An exposed methionine sat on a loop of the target, a pentapeptide repeat-containing protein from Cyanobacteriota, with a leucine and several alanines nearby and charged residues around them. The starting design, an 82-residue minibinder, met this surface with a set of strands and loops.

Target sequence: MQLLETRSCIGCNLQNVDLSGEDLRGVNLSRANLENANLKGAKMMAVVLRDADLKRADLRQADLLAVDFTGANLKGAQFSRTDLAAARICRTIDPNGKLSQRDC

Starting binder: QEIVVTGDRIAARGVVVARPDDYVFVLYRTPDGRLSFTAIRGNRQSDGEVRRLDDNTYEVRLKKALPGLPTVFRVRVEEPPQ

The predicted pose of the binder on its target:
Amino acid sequence: MQLLETRSCIGCNLQNVDLSGEDLRGVNLSRANLENANLKGAKMMAVVLRDADLKRADLRQADLLAVDFTGANLKGAQFSRTDLAAARICRTIDPNGKLSQRDC
Amino acid sequence: QEIVVTGDRIAARGVVVARPDDYVFVLYRTPDGRLSFTAIRGNRQSDGEVRRLDDNTYEVRLKKALPGLPTVFRVRVEEPPQ
């Protein structure tokens, strides 16, 4: 998969992709479609997901420290209990479908 | 050596992210309240101990060297432009 080599996949269609356990640290995924993606256990420190679609993505056990979810849609996404506390949430649709401005 | 970055503050725990050159710098607090620092370049990462020098300047001591980065350096965090 090219994004693992280039460390960027802006606007990519990654719907239903299996990236579980992958090392994505610092990767730019702005505007990517990750709907239904499997990101379980992925290393995602500092990943950029501005305006990304993560509806129903599985992010359980992922390392989300410093992830930027600005403008992202997380409706139905699955998280471990405290995972979102260290990520940026600004104009983000949260897992329950509510718009949050927490970190703006 | 001093590296000047524009800090993007993330989350209530005071996370600061900056992206100088080919690096990603993450300054954050661990759950026990200590300052920590992670530098990333490509698929390489090094964690570091942090000592605050003043209001916006930190000394970082990385556990491992990354290409092009000393193991001990200062980071000065500036606010984003208005």

All structures and binding outcomes here came from computation, and none was measured. At each step a script made substitutions in the template, meaning the best design so far, and the variant was compared with it.

The first step combined Ile10→Asp with Arg19→Asn, and predicted affinity was lower. The binder's Ile10 had rested on Ala66, Ala87 and Arg88 of the target, whereas the aspartate lay near the like charge of target Asp103. Asn19, much shorter than arginine, did not keep the hydrogen bond to the target's Ala46 backbone, and binder Val17 left target Ala66. Either substitution could have been responsible.

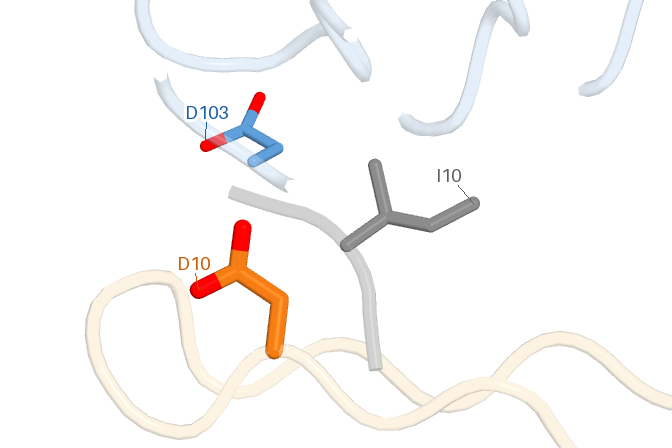
Ile10→Asp near target Asp103, with the old side chain in gray, the new one in orange and the target in blue. Here and below, any dashes link polar atoms that lie close in one sampled model; the text goes by what most predictions agree on, which may be fewer bonds.

Arg19→Ala with Tyr28→Gln was strongly disfavored by the calculation. The binder could no longer be placed reliably, so only the old contacts offered clues. Alanine had no side-chain donor for the target's Ala46 backbone, and glutamine offered a polar amide where the tyrosine ring had covered target Leu65.

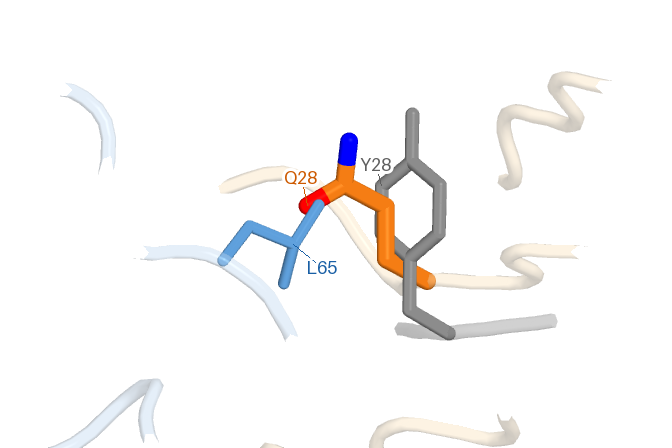
Tyr28→Gln beside target Leu65.

Next came Ala12→Phe and Tyr28→Gly, which lowered predicted affinity. In a binder loop, Ala12 had only grazed target Ala85, and the phenylalanine spread over Ala86, Ala87 and Arg88. Gly28, however, lost its hold on the target's Leu65, which binder Val26 now touched. The added loop contacts apparently did not make up for the missing ring.

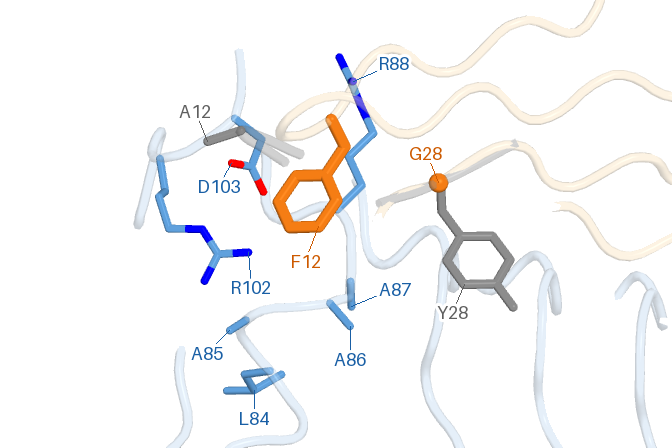
Ala12→Phe and Tyr28→Gly, with target residues Leu84 to Arg88, Arg102 and Asp103.

The pairing of Ala11→Phe with Ile40→Asp was computed to be very unfavorable, and it gave no dependable binding geometry. Ala11 had fitted against target Ala86, where a ring may have been too bulky. Ile40, on the binder's fourth strand, had lain against target Arg25. An aspartate might seem a natural partner for arginine, but it removed the hydrocarbon surface that can pack along that long side chain.

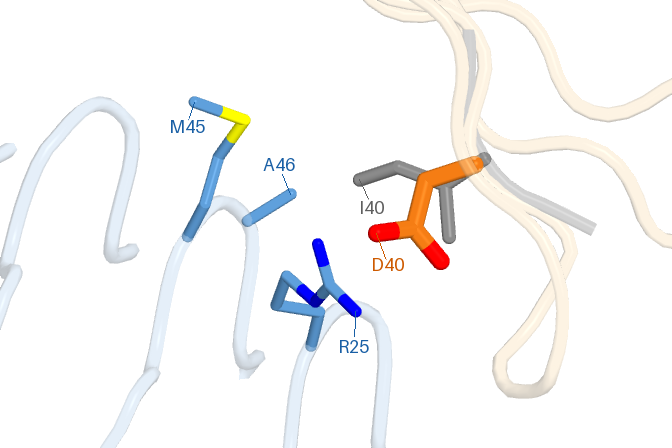
Ile40→Asp, overlaid on the template's pose, with target Arg25, Met45 and Ala46.

Predicted affinity fell sharply with Arg19→Met and Gly42→Thr, and the model left the complex uncertain. Methionine kept much of arginine's length but could not donate a hydrogen bond to the target's Ala46 backbone. Gly42 sat in a binder loop just within reach of target Arg7, and a branched residue there may have restricted the loop's shape.

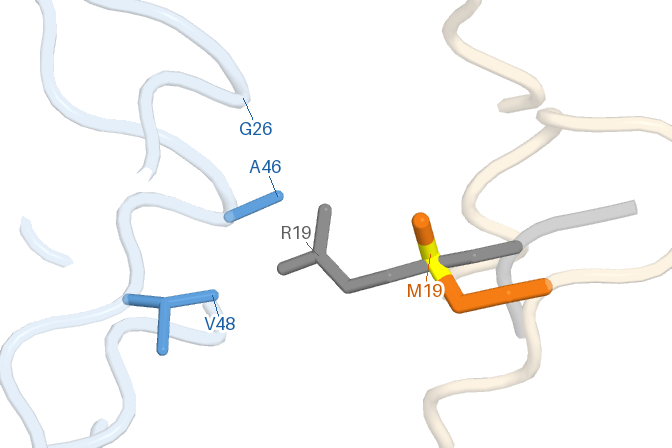
Arg19→Met with target Gly26, Ala46 and Val48.

Asp8→Phe and Ala11→Arg together left predicted affinity about unchanged. On the binder's first strand, a salt bridge to target Arg88 gave way to a ring packed against the same residue. Arg11 gave up target Ala86 and only brushed Asp103, while the binder's Ile10 and Arg13 picked up Ala86. This edge seemed able to trade one contact for another, and the template was kept.

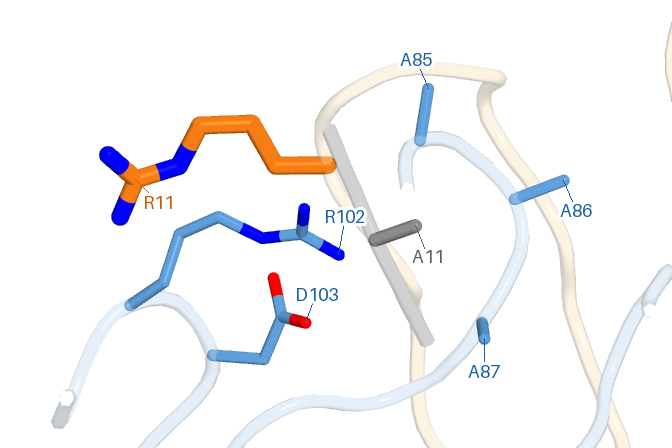
Ala11→Arg among target Ala85, Ala86, Ala87, Arg102 and Asp103.

The calculation strongly disfavored Val15→Ala with Arg19→Leu and found no convincing arrangement of the two proteins. Val15, in a binder loop, had touched target Leu65 and Ala66, and alanine offered them less surface. Leucine again removed the donor to the target's Ala46 backbone. Since every loss of Arg19 had fared poorly, it was the likelier cause, although it was never changed alone.

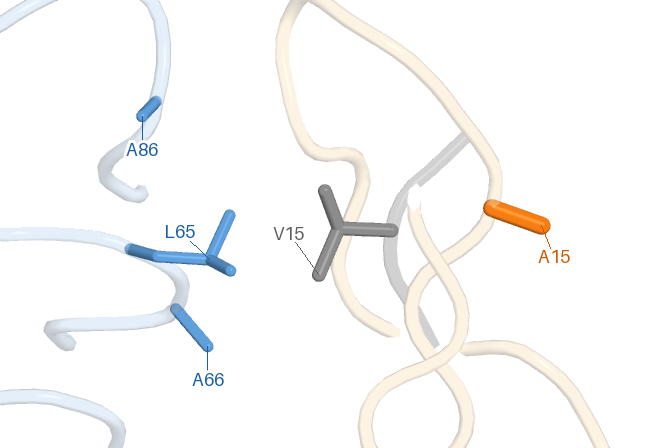
Val15→Ala facing target Leu65, Ala66 and Ala86.

Val26→Ile with Thr38→Val was computed to be roughly neutral. Both binder strand positions had packed against target Met45. The larger Ile26 reached Leu65 and Ala66 as well, but Val38 made no lasting contact. Elsewhere, binder Val15 gained target Ala86 and binder Asn43 gained a backbone hydrogen bond with target Arg25, while the Asp8 salt bridge was lost. Gains and losses may have canceled, and neither substitution was retained.

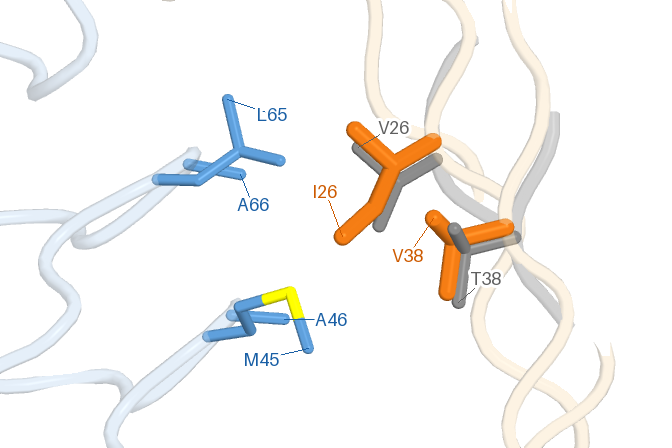
Val26→Ile and Thr38→Val with target Met45, Ala46, Leu65 and Ala66.

With Tyr28→Met and Gln45→Asp, predicted affinity was lower. Met28 still touched target Leu65. On the binder's fifth strand, Asp45 kept the packing against target Arg25 and replaced the glutamine's hydrogen bond with a salt bridge. The contacts did not explain the decline, though a flexible methionine may have covered the leucine less well than a ring.

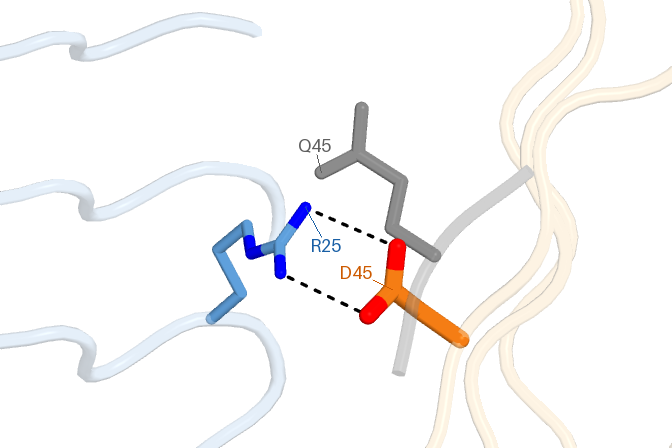
Gln45→Asp beside target Arg25.

Val15→Leu with Gly42→Val proved highly unfavorable in the calculation, leaving the binder's position unresolved. Leucine added bulk where valine already met target Leu65 and Ala66. Valine at 42, like threonine before it, put a branched side chain into the loop near target Arg7. Crowding at either place was plausible.

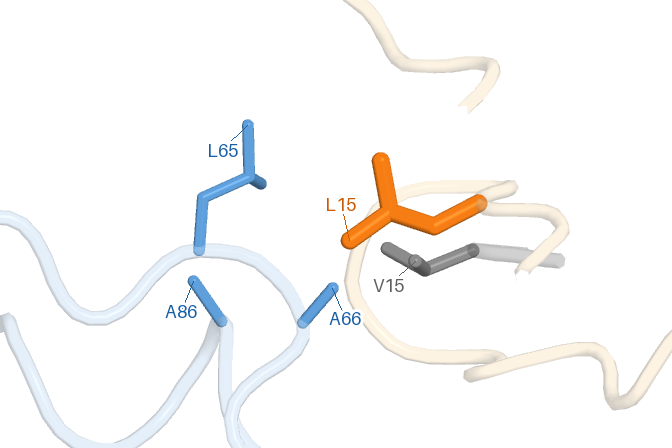
Val15→Leu facing target Leu65, Ala66 and Ala86.

For Thr38→Asn and Gln45→Arg, predicted affinity was far lower, again without a trustworthy complex. Asparagine put a more polar group where threonine had touched the target's Met45. The new binder arginine stood where glutamine had hydrogen-bonded to target Arg25, so repulsion between two positive charges may have contributed.

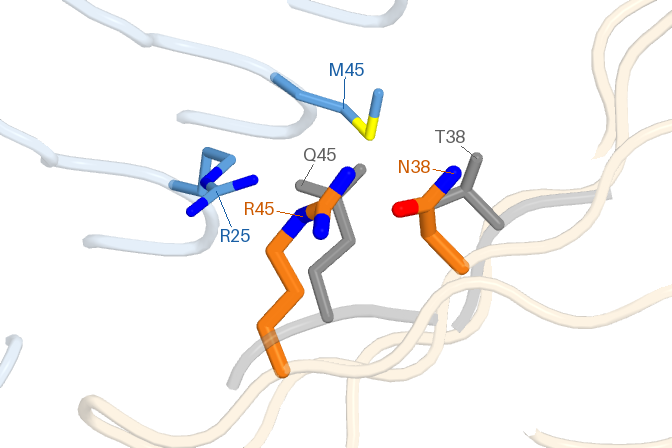
Gln45→Arg and Thr38→Asn with target Arg25 and Met45.

Ile10→Asn with Ala11→Gly made little difference to predicted affinity, and the template stayed. Asn10 kept target Arg88 but let go of Ala66 and Ala87, and Gly11 exchanged target Ala86 for a glancing approach to Asp103. The original nonpolar contacts of these two loop residues therefore seemed to contribute only modestly.

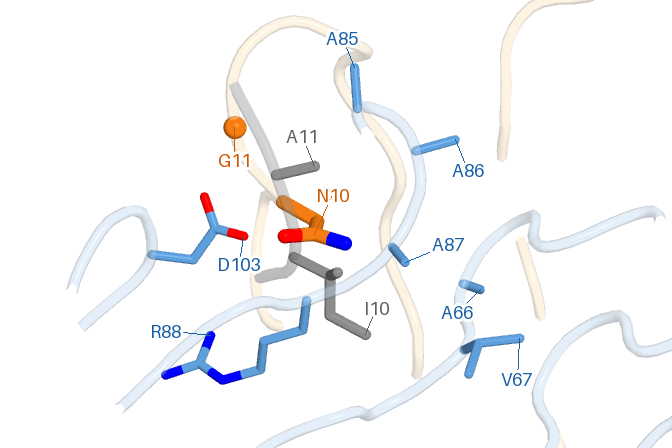
Ile10→Asn and Ala11→Gly with target Ala66, Val67, Ala85 to Arg88 and Asp103.

Ile10→Tyr together with Gln45→Trp was favored by the calculation. Tyr10 lay against target Ala66 and Arg88, no longer touching Ala87. Trp45 packed against target Arg25 without the glutamine's hydrogen bond. Each substitution thus set an aromatic ring beside an arginine, a pairing that can offer broad packing and cation–π attraction, though their separate shares were unknown. This variant became the template, carrying both forward.

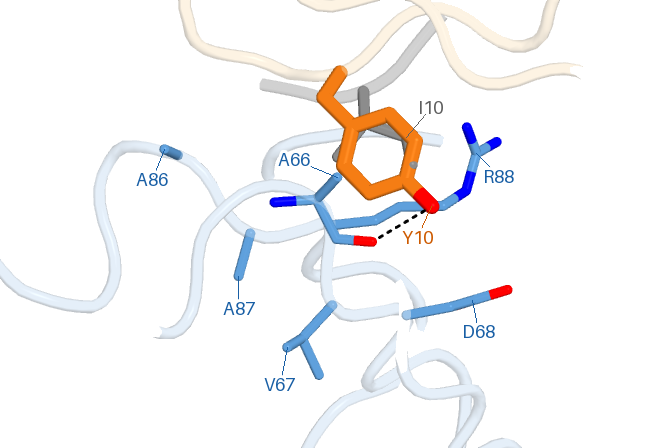
Ile10→Tyr with target Ala66, Val67, Asp68, Ala86, Ala87 and Arg88.

Tyr10→Ile with Gly42→Asp lowered predicted affinity greatly. Isoleucine recovered its earlier contacts with target Ala66, Ala87 and Arg88. Gly42 had been at the fringe of both target Arg7 and Arg25, but aspartate stayed marginally near Arg7 alone and formed no salt bridge, and binder Asn43 lost its packing on Arg7. A disturbed loop, the loss of the ring, or both could have accounted for the drop.

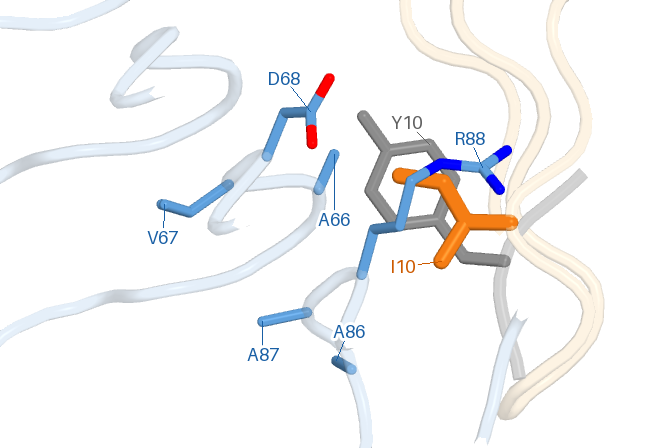
Tyr10→Ile with target Ala66, Val67, Asp68, Ala86, Ala87 and Arg88.

Val26→Ile returned alongside Gly42→Asn, and the pair was heavily disfavored by the calculation, with no well-defined docking. Isoleucine had been tolerated against target Met45 earlier, albeit in another combination, so suspicion fell on position 42. Four different replacements had now accompanied large predicted losses, suggesting that this binder loop needed glycine's small size or backbone freedom.

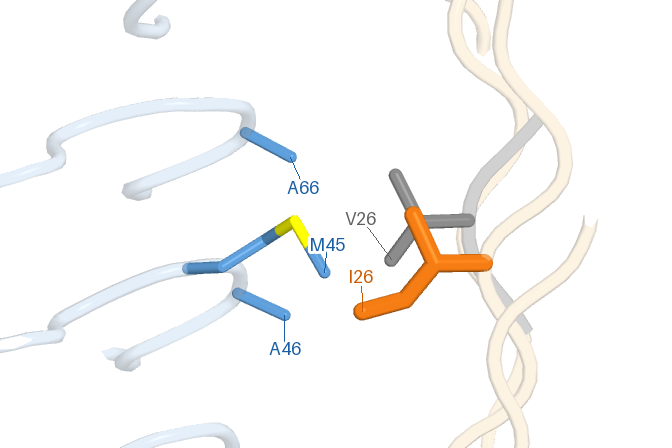
Val26→Ile with target Met45, Ala46 and Ala66.

Asp8→Glu and Ile40→Ser were computed to be very unfavorable. In this template Asp8 only skimmed target Arg88, and the longer glutamate came near the like charge of target Asp68. The small, polar Ser40 lost the packing against target Arg25. Binder Tyr28 also slipped off target Met45, while Val26 gained target Ala66. Both charge repulsion and lost packing were credible causes.

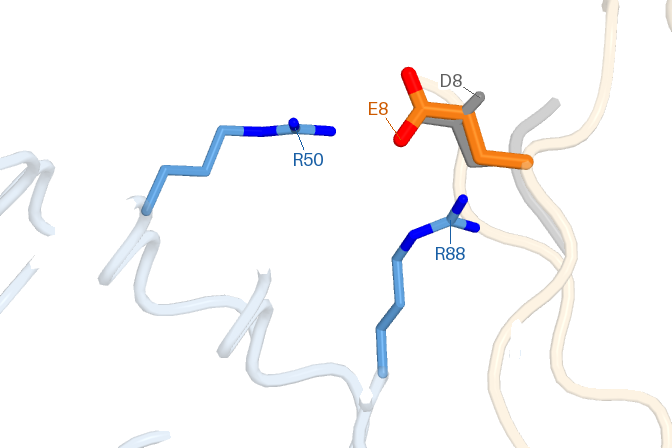
Asp8→Glu with target Arg50 and Arg88.

Predicted affinity was much lower for Tyr10→Phe with Ile40→Val, conservative as both were. Phe10 kept the tyrosine's contacts with target Ala66 and Arg88. Val40, one carbon smaller than isoleucine, scarcely reached target Arg25, and binder Val15 lost target Ala66. The contacts pointed toward position 40, though a role for the tyrosine hydroxyl could not be excluded.

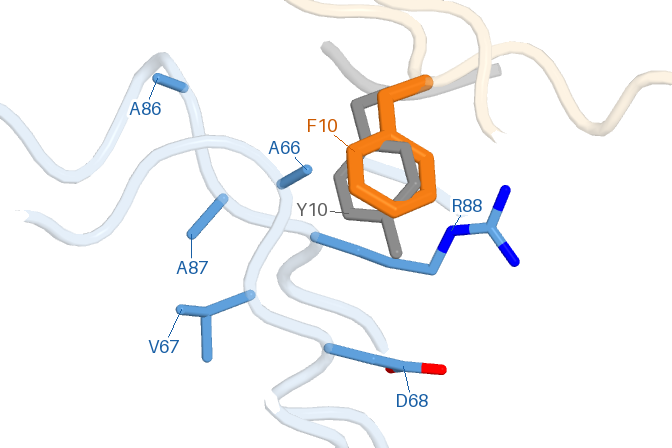
Tyr10→Phe with target Ala66, Val67, Asp68, Ala86, Ala87 and Arg88.

Ala12→Asp with Ile40→Val was also strongly disfavored by the calculation, which settled on no reliable complex. Ala12 had packed against target Ala86 in this template, and a carboxylate was a poor chemical match for that methyl group. Valine again shortened the side chain facing target Arg25, adding to the suspicion that isoleucine's full reach mattered.

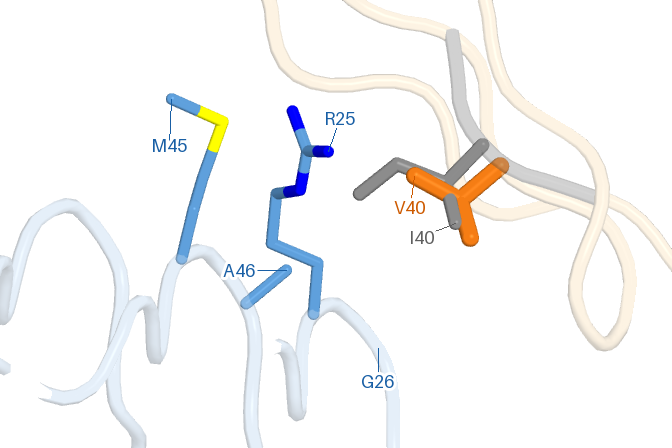
Ile40→Val with target Arg25, Gly26, Met45 and Ala46.

Val15→Ala combined with Trp45→Phe raised predicted affinity. Ala15 touched target Leu65 instead of Ala66, and Phe45 kept target Arg25 while adding Asp23. Binder Arg13 gained target Leu65 and Val17 gained target Ala46, although Asn43 lost target Arg7. The two smaller side chains may have let the surfaces settle together differently, but neither could be credited alone. Both were carried forward, and their success cast further suspicion on Arg19→Leu in the earlier pairing with Val15→Ala.

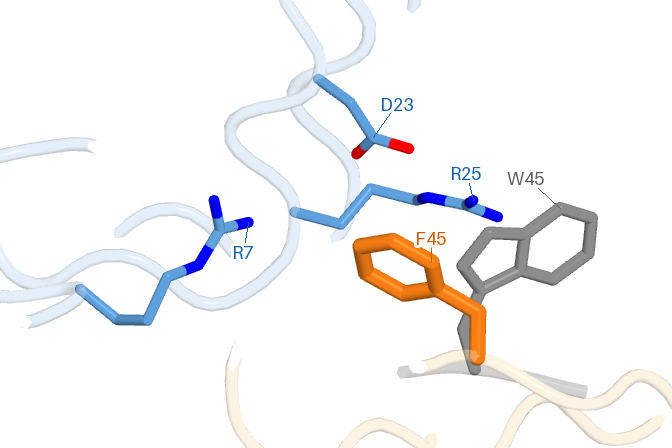
Trp45→Phe with target Arg7, Asp23 and Arg25.

That variant was the best overall, with a confidently modelled interface and a predicted affinity far higher than that of the starting design. It differed from the start by Ile10→Tyr, Val15→Ala and Gln45→Phe.

Final binder: QEIVVTGDRYAARGAVVARPDDYVFVLYRTPDGRLSFTAIRGNRFSDGEVRRLDDNTYEVRLKKALPGLPTVFRVRVEEPPQ

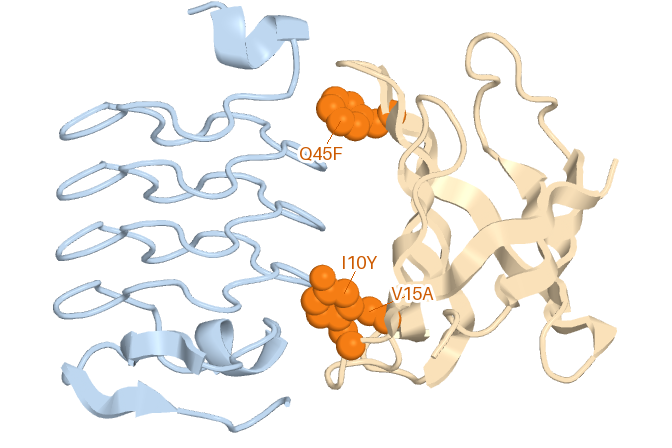
The final complex, with the target in pale blue, the binder in pale orange and the side chains that differ from the start as orange spheres.

Taken together, the predictions favored a binder that covered the target's nonpolar patch and packed against its flanking arginines, although substitutions always came in pairs and each preference remained an inference. Target Met45 and Leu65 were covered by binder Val26, Tyr28 and Thr38, with a small Ala15 beside the leucine, and no replacement of the Tyr28 ring fared well. Target Ala46 was served by packing from Val17 and by a hydrogen bond from Arg19 to its backbone. Target Arg25 was best matched by a full-length isoleucine at binder position 40 and an aromatic ring at 45. Glycine was preferred at 42, where it made a backbone hydrogen bond to target Arg7 in the final model. At the more forgiving edge around target Arg88, the best design used Tyr10 for packing, Asp8 for a salt bridge and Arg9 for a backbone hydrogen bond, with Ala12 against target Ala86.

The predictions argued against replacing the binder's Arg19 or Gly42, shrinking Ile40 or making it polar, and bringing acidic side chains near target Asp68 or Asp103. Charges of either sign opposite target Arg25 also appeared only in disfavored variants, even when a salt bridge formed. At that arginine, the calculation preferred nonpolar and aromatic packing.